# Shaping a nanobody against a bacterial addiction module antidote protein

The target is a bacterial addiction module antidote protein: MEASVSYHDELIKYLKDPRAACAYLNTALEEGDRKHFLIALRNVAEAQGGLLTLSRRLRMNRGHLYKILSKGGNPEIDSLHQILRAFGLDLAIVPRKNRKAA

The starting nanobody, numbered sequentially along its chain: QVQLQESGGGLVQAGGSLRLSCAASGYTGKNYAMAWYRQAPGKEREFVAAIVGPRLRIYADSVKGRFTISRDNAKNTVYLQMNSLKPEDTAVYYCAAFDRARVGGSPYWGQGTQVTVSS

In silico complex, binder last:
């Protein structure tokens, strides 16, 4: 397998844009799979400088951040909100009709 | 065991269009990101487009605005609509399936389909 054709590298490049990160995270949420959503959060964190940088920006205990975003993690709503705001994103409640009807 | 079969390649004049198909079997669609890659003679295999989950689509800069990736989950089939084709789009096009839970894991590959764009 050739490292130069890695889908992951293209994804990380794409996720540096907050609008792209927003769409990516919302896609993971709509699937309803917490594992995929946690992976998505870690990928956006990687695009935004990595988990160490994120923990410093949030002034969050580094071990706690790693744990809540790991396999099997279940971040509390306050932690999720802080992480998303560090990405330049906010949480919103939208009506469920044809999903994300504009 | 994921198996991928591409189809729809062929010879087309510059400016023309082709639609590639990738039929997949042996997997649950939501666990995999599906992608198209291409390889021209003498060059490395390069990323073209990916679809992740129901709506996220990612494109290489060289194909944005001309190519569209889509998926029909009922048929377990991914499509690449290629419009405004150029001679430099000539390549073997490969479908790939990446496990979304495994960062850096090896994808499953199809056998490829030849696309030739004549000037």
């Amino acid at each position: 397998m050739e490292a130069s054709v890695s889908y992951h590298d293209e994804l990380i490049k794409y996720l540096k844009d907050p609008r792209a990160a927003c769409a990516y995270l919302n896609t993971a949420l709509e699937e309803g799979d917490r594992k995929h959503f946690l992976i998505a959060l870690r990928n956006v964190a990687e695009a935004q400088g990595g988990l160490l940088t994120l923990s410093r920006r949030l002034r969050m205990n580094r071990g706690h951040l790693y744990k809540i975003l790991s396999k099997g993690g279940n971040p509390e709503i306050d932690s999720l909100h802080q992480i998303l705001r560090a990405f330049g994103l906010d949480l919103a409640i939208v009506p469920r009709k044809n999903r994300k009807a504009a | 065991q994921v198996q991928l079969q591409e189809s729809g390649g062929g010879l087309v004049q510059a400016g023309g269009s082709l639609r590639l198909s990738c039929a997949a079997s042996g997997y649950t669609g939501k666990n995999y990101a599906m992608a198209w890659y291409r390889q021209a003679p003498g060059k490395e295999r390069e990323f073209v487009a990916a679809i992740v989950g129901p709506r996220l689509r990612i494109y290489a800069d060289s194909v944005k605005g001309r190519f569209t990736i889509s998926r029909d989950n009922a048929k377990n089939t991914v499509y690449l609509q290629m419009n405004s084709l150029k001679p430099e789009d000539t390549a073997v096009y490969y479908c790939a399936a990446f496990d979304r839970a495994r960062v850096g894991g090896s994808p499953y590959w199809g056998q490829g389909t030849q696309v030739t764009v004549s000037s």

All structures here are model-generated, and the binding effects are predicted from them rather than measured.

## The CDR2 and CDR3 loops

Q: Is G53R, in the binder's CDR2, likely to make it stickier toward the target?

A: No, likely less sticky. Neither the starting design nor this candidate can be placed reliably on the target, so contacts cannot explain why. The starting design remains the current lead.

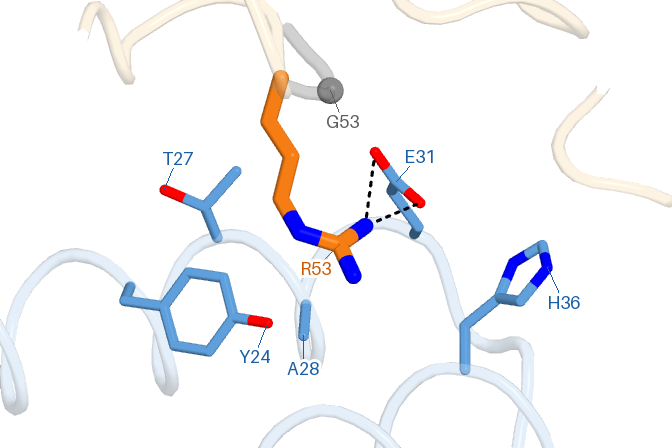
G53R, with the old side chain in gray, the new one in orange, and target Y24, T27, A28, E31 and H36 in blue. These views use one predicted model apiece and draw its polar contacts as dashes; some don't hold up in repeat predictions, and the text doesn't count them.

Q: Is the CDR2 mutation I58D affinity-enhancing, affinity-reducing or affinity-neutral?

A: Affinity-reducing, by prediction, so it is dropped. There is still no trustworthy pose, though trading a hydrophobic side chain for a charged one may remove a useful packing surface.

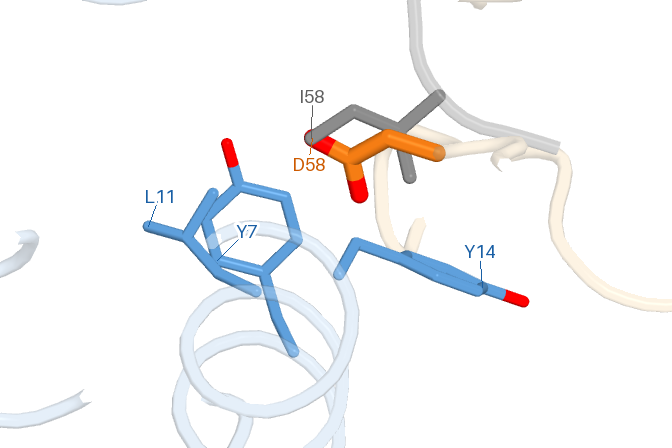
I58D with target Y7, L11 and Y14.

Q: Will the target be bound less tightly after R100T in CDR3?

A: No, about equally tight binding is predicted. The binder's placement stays uncertain, leaving no contacts to compare, and it keeps R100.

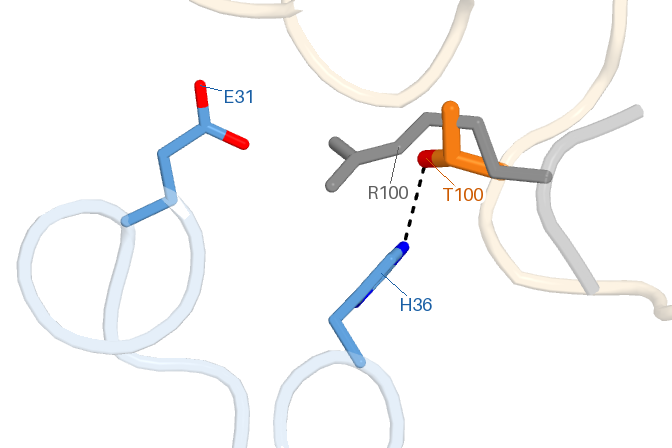
R100T with target E31 and H36.

Q: How does F98I, also in CDR3, compare with the current lead?

A: It is predicted to outperform it and becomes the current lead. The binder now has a credible pose, with I98 resting against target S4 and Y7. Isoleucine may fit beside the target's N-terminal segment more easily than the larger phenylalanine.

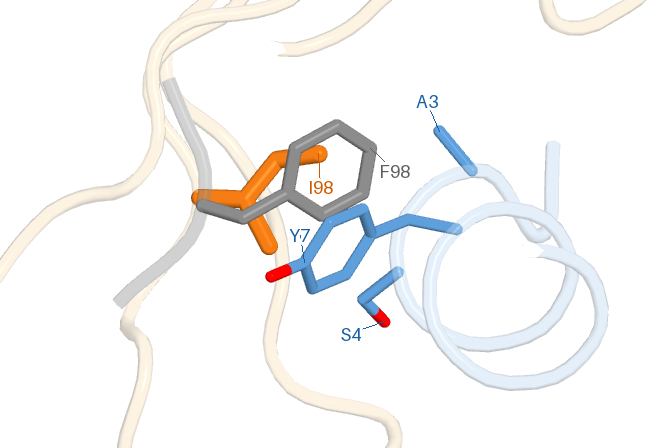
F98I with target A3, S4 and Y7.

## CDR2 and the helix around target T27

Q: Does G53F push the binder's affinity up or down?

A: Neither direction, the prediction suggests. Glycine only grazes target T27 and E31, whereas phenylalanine lies against Y24, T27, A28 and E31. The added contact brings no clear benefit, and the current lead keeps G53.

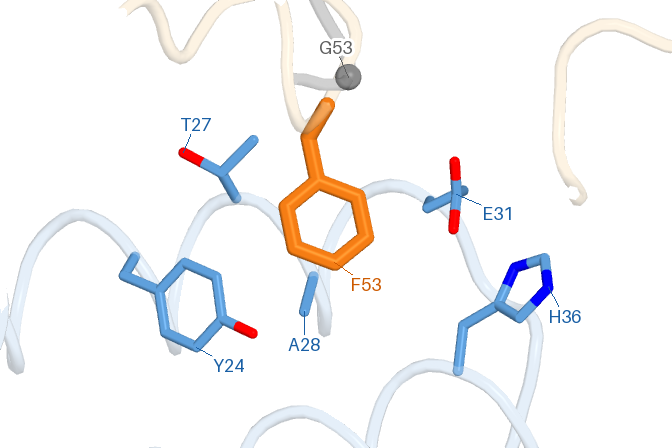
G53F with target Y24, T27, A28, E31 and H36.

Q: Might the V52Y candidate bind the target more poorly?

A: Yes, poorer binding is expected. Valine sits against target Y7. Tyrosine instead reaches target Y24, T27 and E31, hydrogen-bonding to E31, while binder N31 gains packing against target H36. The large ring may be costly to accommodate, though the contacts alone do not settle the cause. V52 stays.

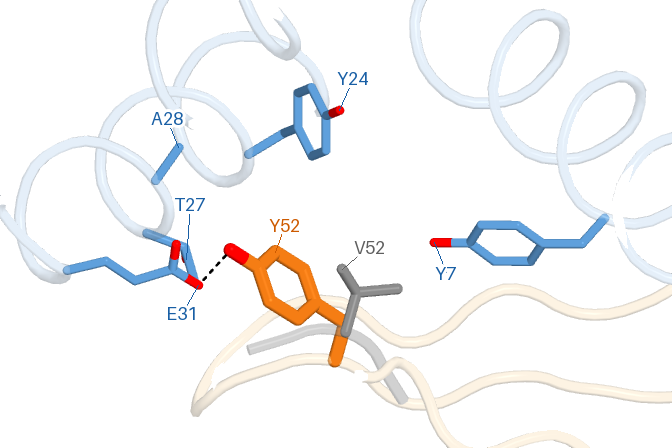
V52Y with target Y7, Y24, T27, A28 and E31.

## CDR1 beside target H36

Q: Is N31Q likely to make the binder stickier?

A: No, predicted binding is essentially unchanged. Asparagine hydrogen-bonds to target H36, while the longer glutamine finds no lasting contact, which suggests that the bond contributes little. The current lead keeps N31.

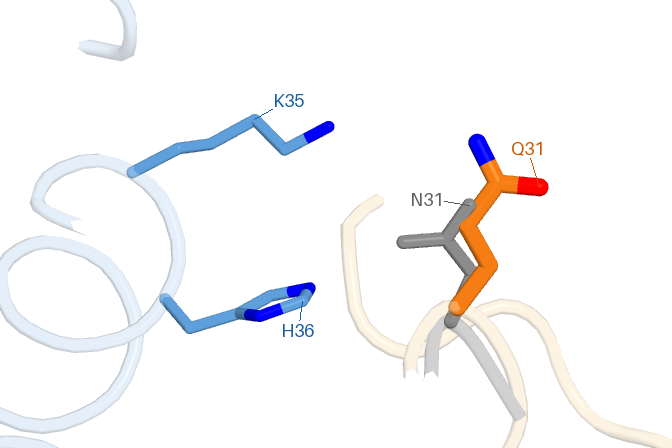
N31Q with target K35 and H36.

Q: How would you categorise the effect of K30S on affinity?

A: As neutral, in the prediction. Lysine only brushes target E31 and H36. With serine, a backbone hydrogen bond to H36 appears but brings no evident advantage, so the mutation is not carried forward.

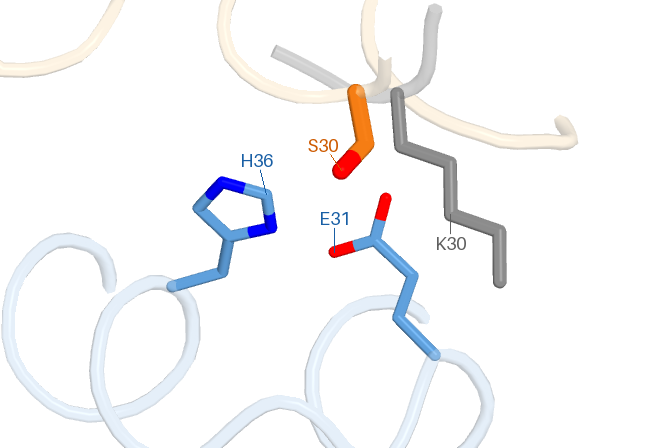
K30S with target E31 and H36.

## Around target Y7

Q: Will the target be bound less tightly after I98H?

A: No, it is predicted to be bound more tightly, and this candidate becomes the current lead. Isoleucine touches target S4 and Y7, while histidine keeps only Y7.

The surroundings change too. Binder framework residue F47 gains a backbone-to-backbone hydrogen bond with target V5 and settles against V5 and S6. Binder Y37 loses hydrogen bonds to the target's A3 backbone and S6, and binder G104 loses its backbone hydrogen bond to target S4. Histidine's ring, smaller and more polar than the original phenylalanine's, may let the target's N-terminal segment lie more favorably along the framework.

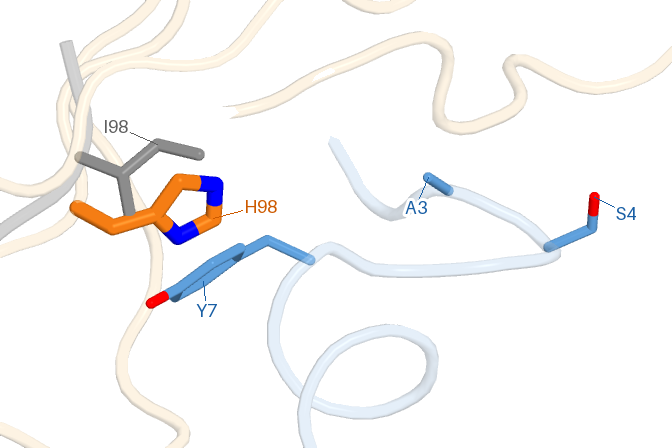
I98H with target A3, S4 and Y7.

Q: How does A33M, in CDR1, measure up against the current lead?

A: It is predicted to underperform, so A33 stays. Both side chains contact target Y7. With methionine, however, binder F47 loses its backbone bond and packing with target V5, and binder L56 shifts from target Y14 to A23. The extra bulk seems to disturb the neighboring interface.

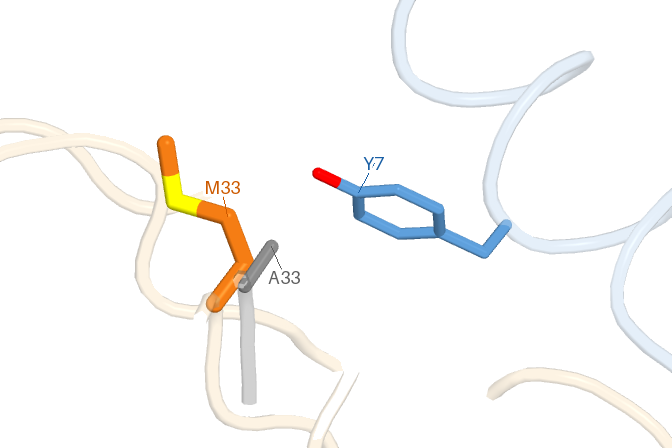
A33M with target Y7.

## CDR2 and CDR3 on the target's helices

Q: Do G53F, R100L and A101E together push affinity up or down?

A: Up, according to the prediction, and all three enter the current lead. Where binder G53 only skims target E31, F53 covers Y24, T27, A28, E31 and H36. Binder L100 gives up arginine's salt bridge to target E31 but still leans on H36. Binder A101 scarcely reaches target I39, whereas E101 lies against K35 and forms salt bridges with K35 and K71. Meanwhile, binder V52 loses its contact with target Y7.

Pairing an acid with two lysines is plausibly helpful, as is nonpolar cover for target H36. G53F alone was neutral in an earlier background, though, and no single mutation can be given the credit.

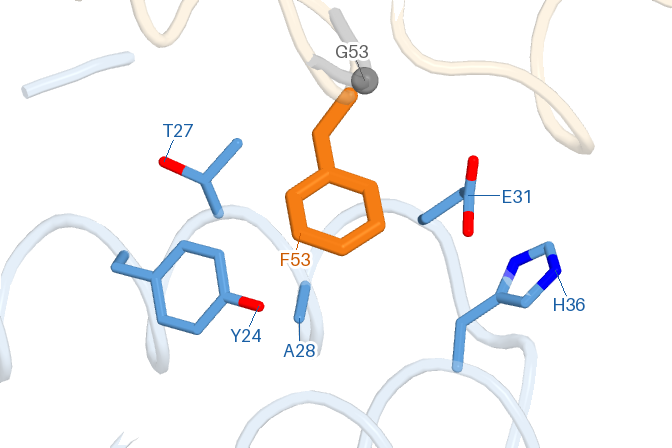
G53F with target Y24, T27, A28, E31 and H36.

Q: Might V103S, in CDR3, be expected to weaken binding?

A: No, modelled binding is similar. Valine and serine both make only glancing contact with target H8, I39 and N43, so polarity here probably matters little. V103 stays.

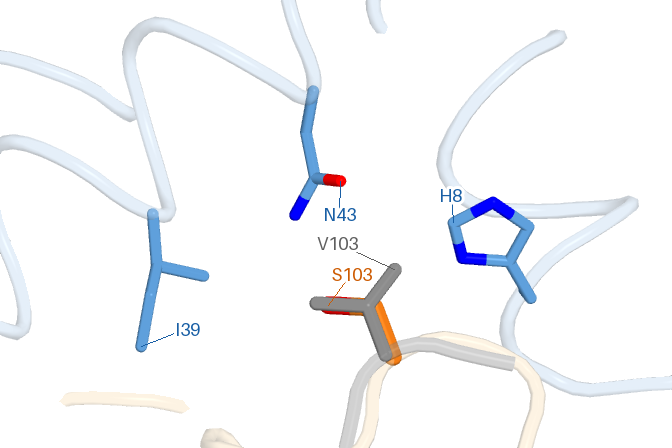
V103S with target H8, I39 and N43.

Q: Is L56I, in CDR2, likely to make the binder stickier?

A: Yes, it is predicted to be stickier and joins the current lead. Leucine nestles against target Y14 and Y24, and isoleucine keeps both while adding A23 and T27. The two side chains are the same size, so branching closer to the backbone probably fits this largely nonpolar patch better.

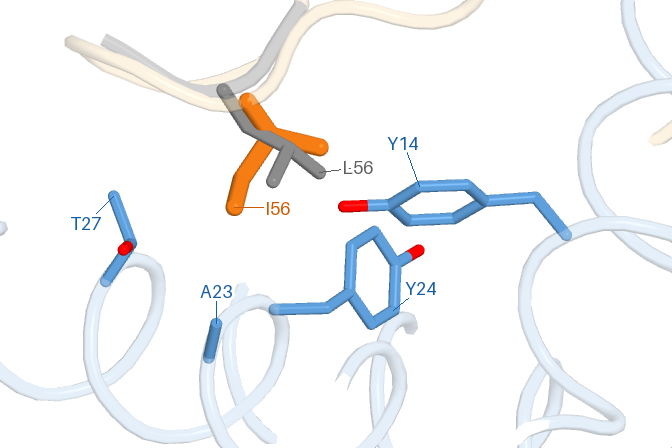
L56I with target Y14, A23, Y24 and T27.

## Around target E31 and H36

Q: In this new background, does K30S enhance affinity, reduce it or leave it alone?

A: It is again predicted to be affinity-neutral. Lysine and serine alike only graze target E31 and H36, as one might expect at the rim of an interface. The current lead keeps K30.

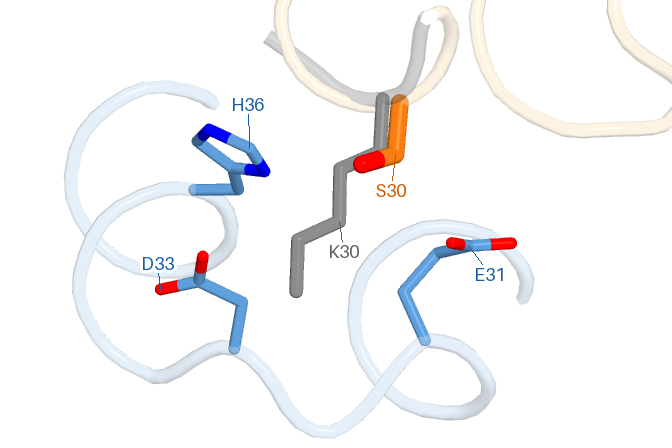
K30S with target E31, D33 and H36.

Q: Will the target be held less tightly after N31H?

A: No, the modelled grip is about the same. Asparagine's hydrogen bond to target H36 gives way to a faint touch, while binder E101 gains a hydrogen bond to that histidine and packing against target I39. These changes may offset each other, or each may be minor. N31 stays.

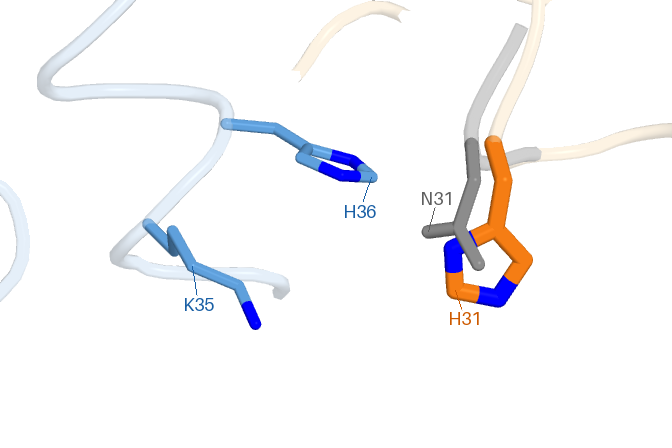
N31H with target K35 and H36.

Q: How does F53Y compare with the current lead?

A: It is predicted to roughly match it. Both rings lie on target Y24, T27 and A28. Tyrosine trades target H36 and A40 for E31, and binder E101 picks up target I39. The hydroxyl seems tolerated without adding much, so F53 stays.

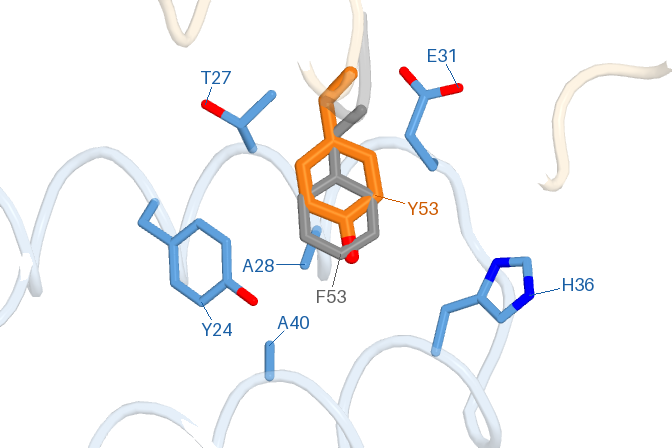
F53Y with target Y24, T27, A28, E31, H36 and A40.

## The whole interface

The best design carries G53F, L56I, F98H (by way of I98), R100L and A101E. It has a confidently modelled interface and is predicted to bind far better than the start.

Its sequence is: QVQLQESGGGLVQAGGSLRLSCAASGYTGKNYAMAWYRQAPGKEREFVAAIVFPRIRIYADSVKGRFTISRDNAKNTVYLQMNSLKPEDTAVYYCAAHDLERVGGSPYWGQGTQVTVSS

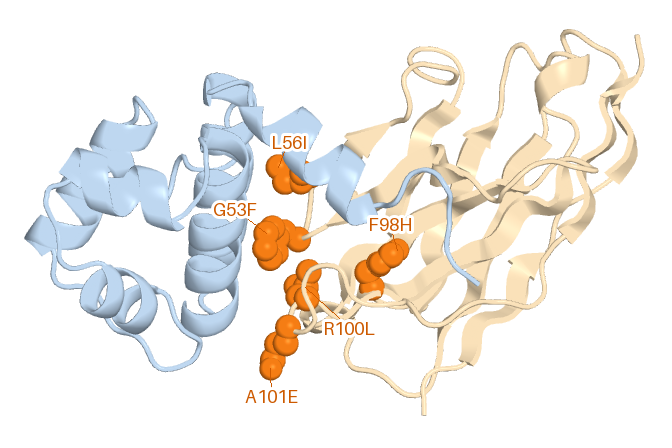
The final complex, with the target in pale blue, the binder in pale orange and the side chains that differ from the start as orange spheres.

At the target's N-terminal end, the predictions favor a close fit around Y7, which touches binder A33, F47, A50 and H98. Histidine does best of the residues tried at binder position 98, and alanine beats methionine at 33. The framework shares the work, with binder R45 and F47 pairing backbone to backbone with target S4 and V5.

Along the target's helices, the predictions favor well-fitted hydrophobic side chains. Isoleucine is preferred to leucine at binder position 56. Binder I58 lies against target E10, L11 and Y14, surroundings that may explain why aspartate fares poorly. An aromatic ring at binder 53, leucine at 100 and glutamate at 101 are favored as a set. Complementary charges complete the interface, with binder E101 meeting target K35 and K71, binder R55 meeting target E30, and binder D61 meeting target K13.

The predictions argue against extra bulk at binder positions 33 and 52, arginine at 53 and aspartate at 58. The substitutions tried at 30, 31 and 103 make little difference, and a new contact or hydrogen bond does not by itself promise tighter predicted binding.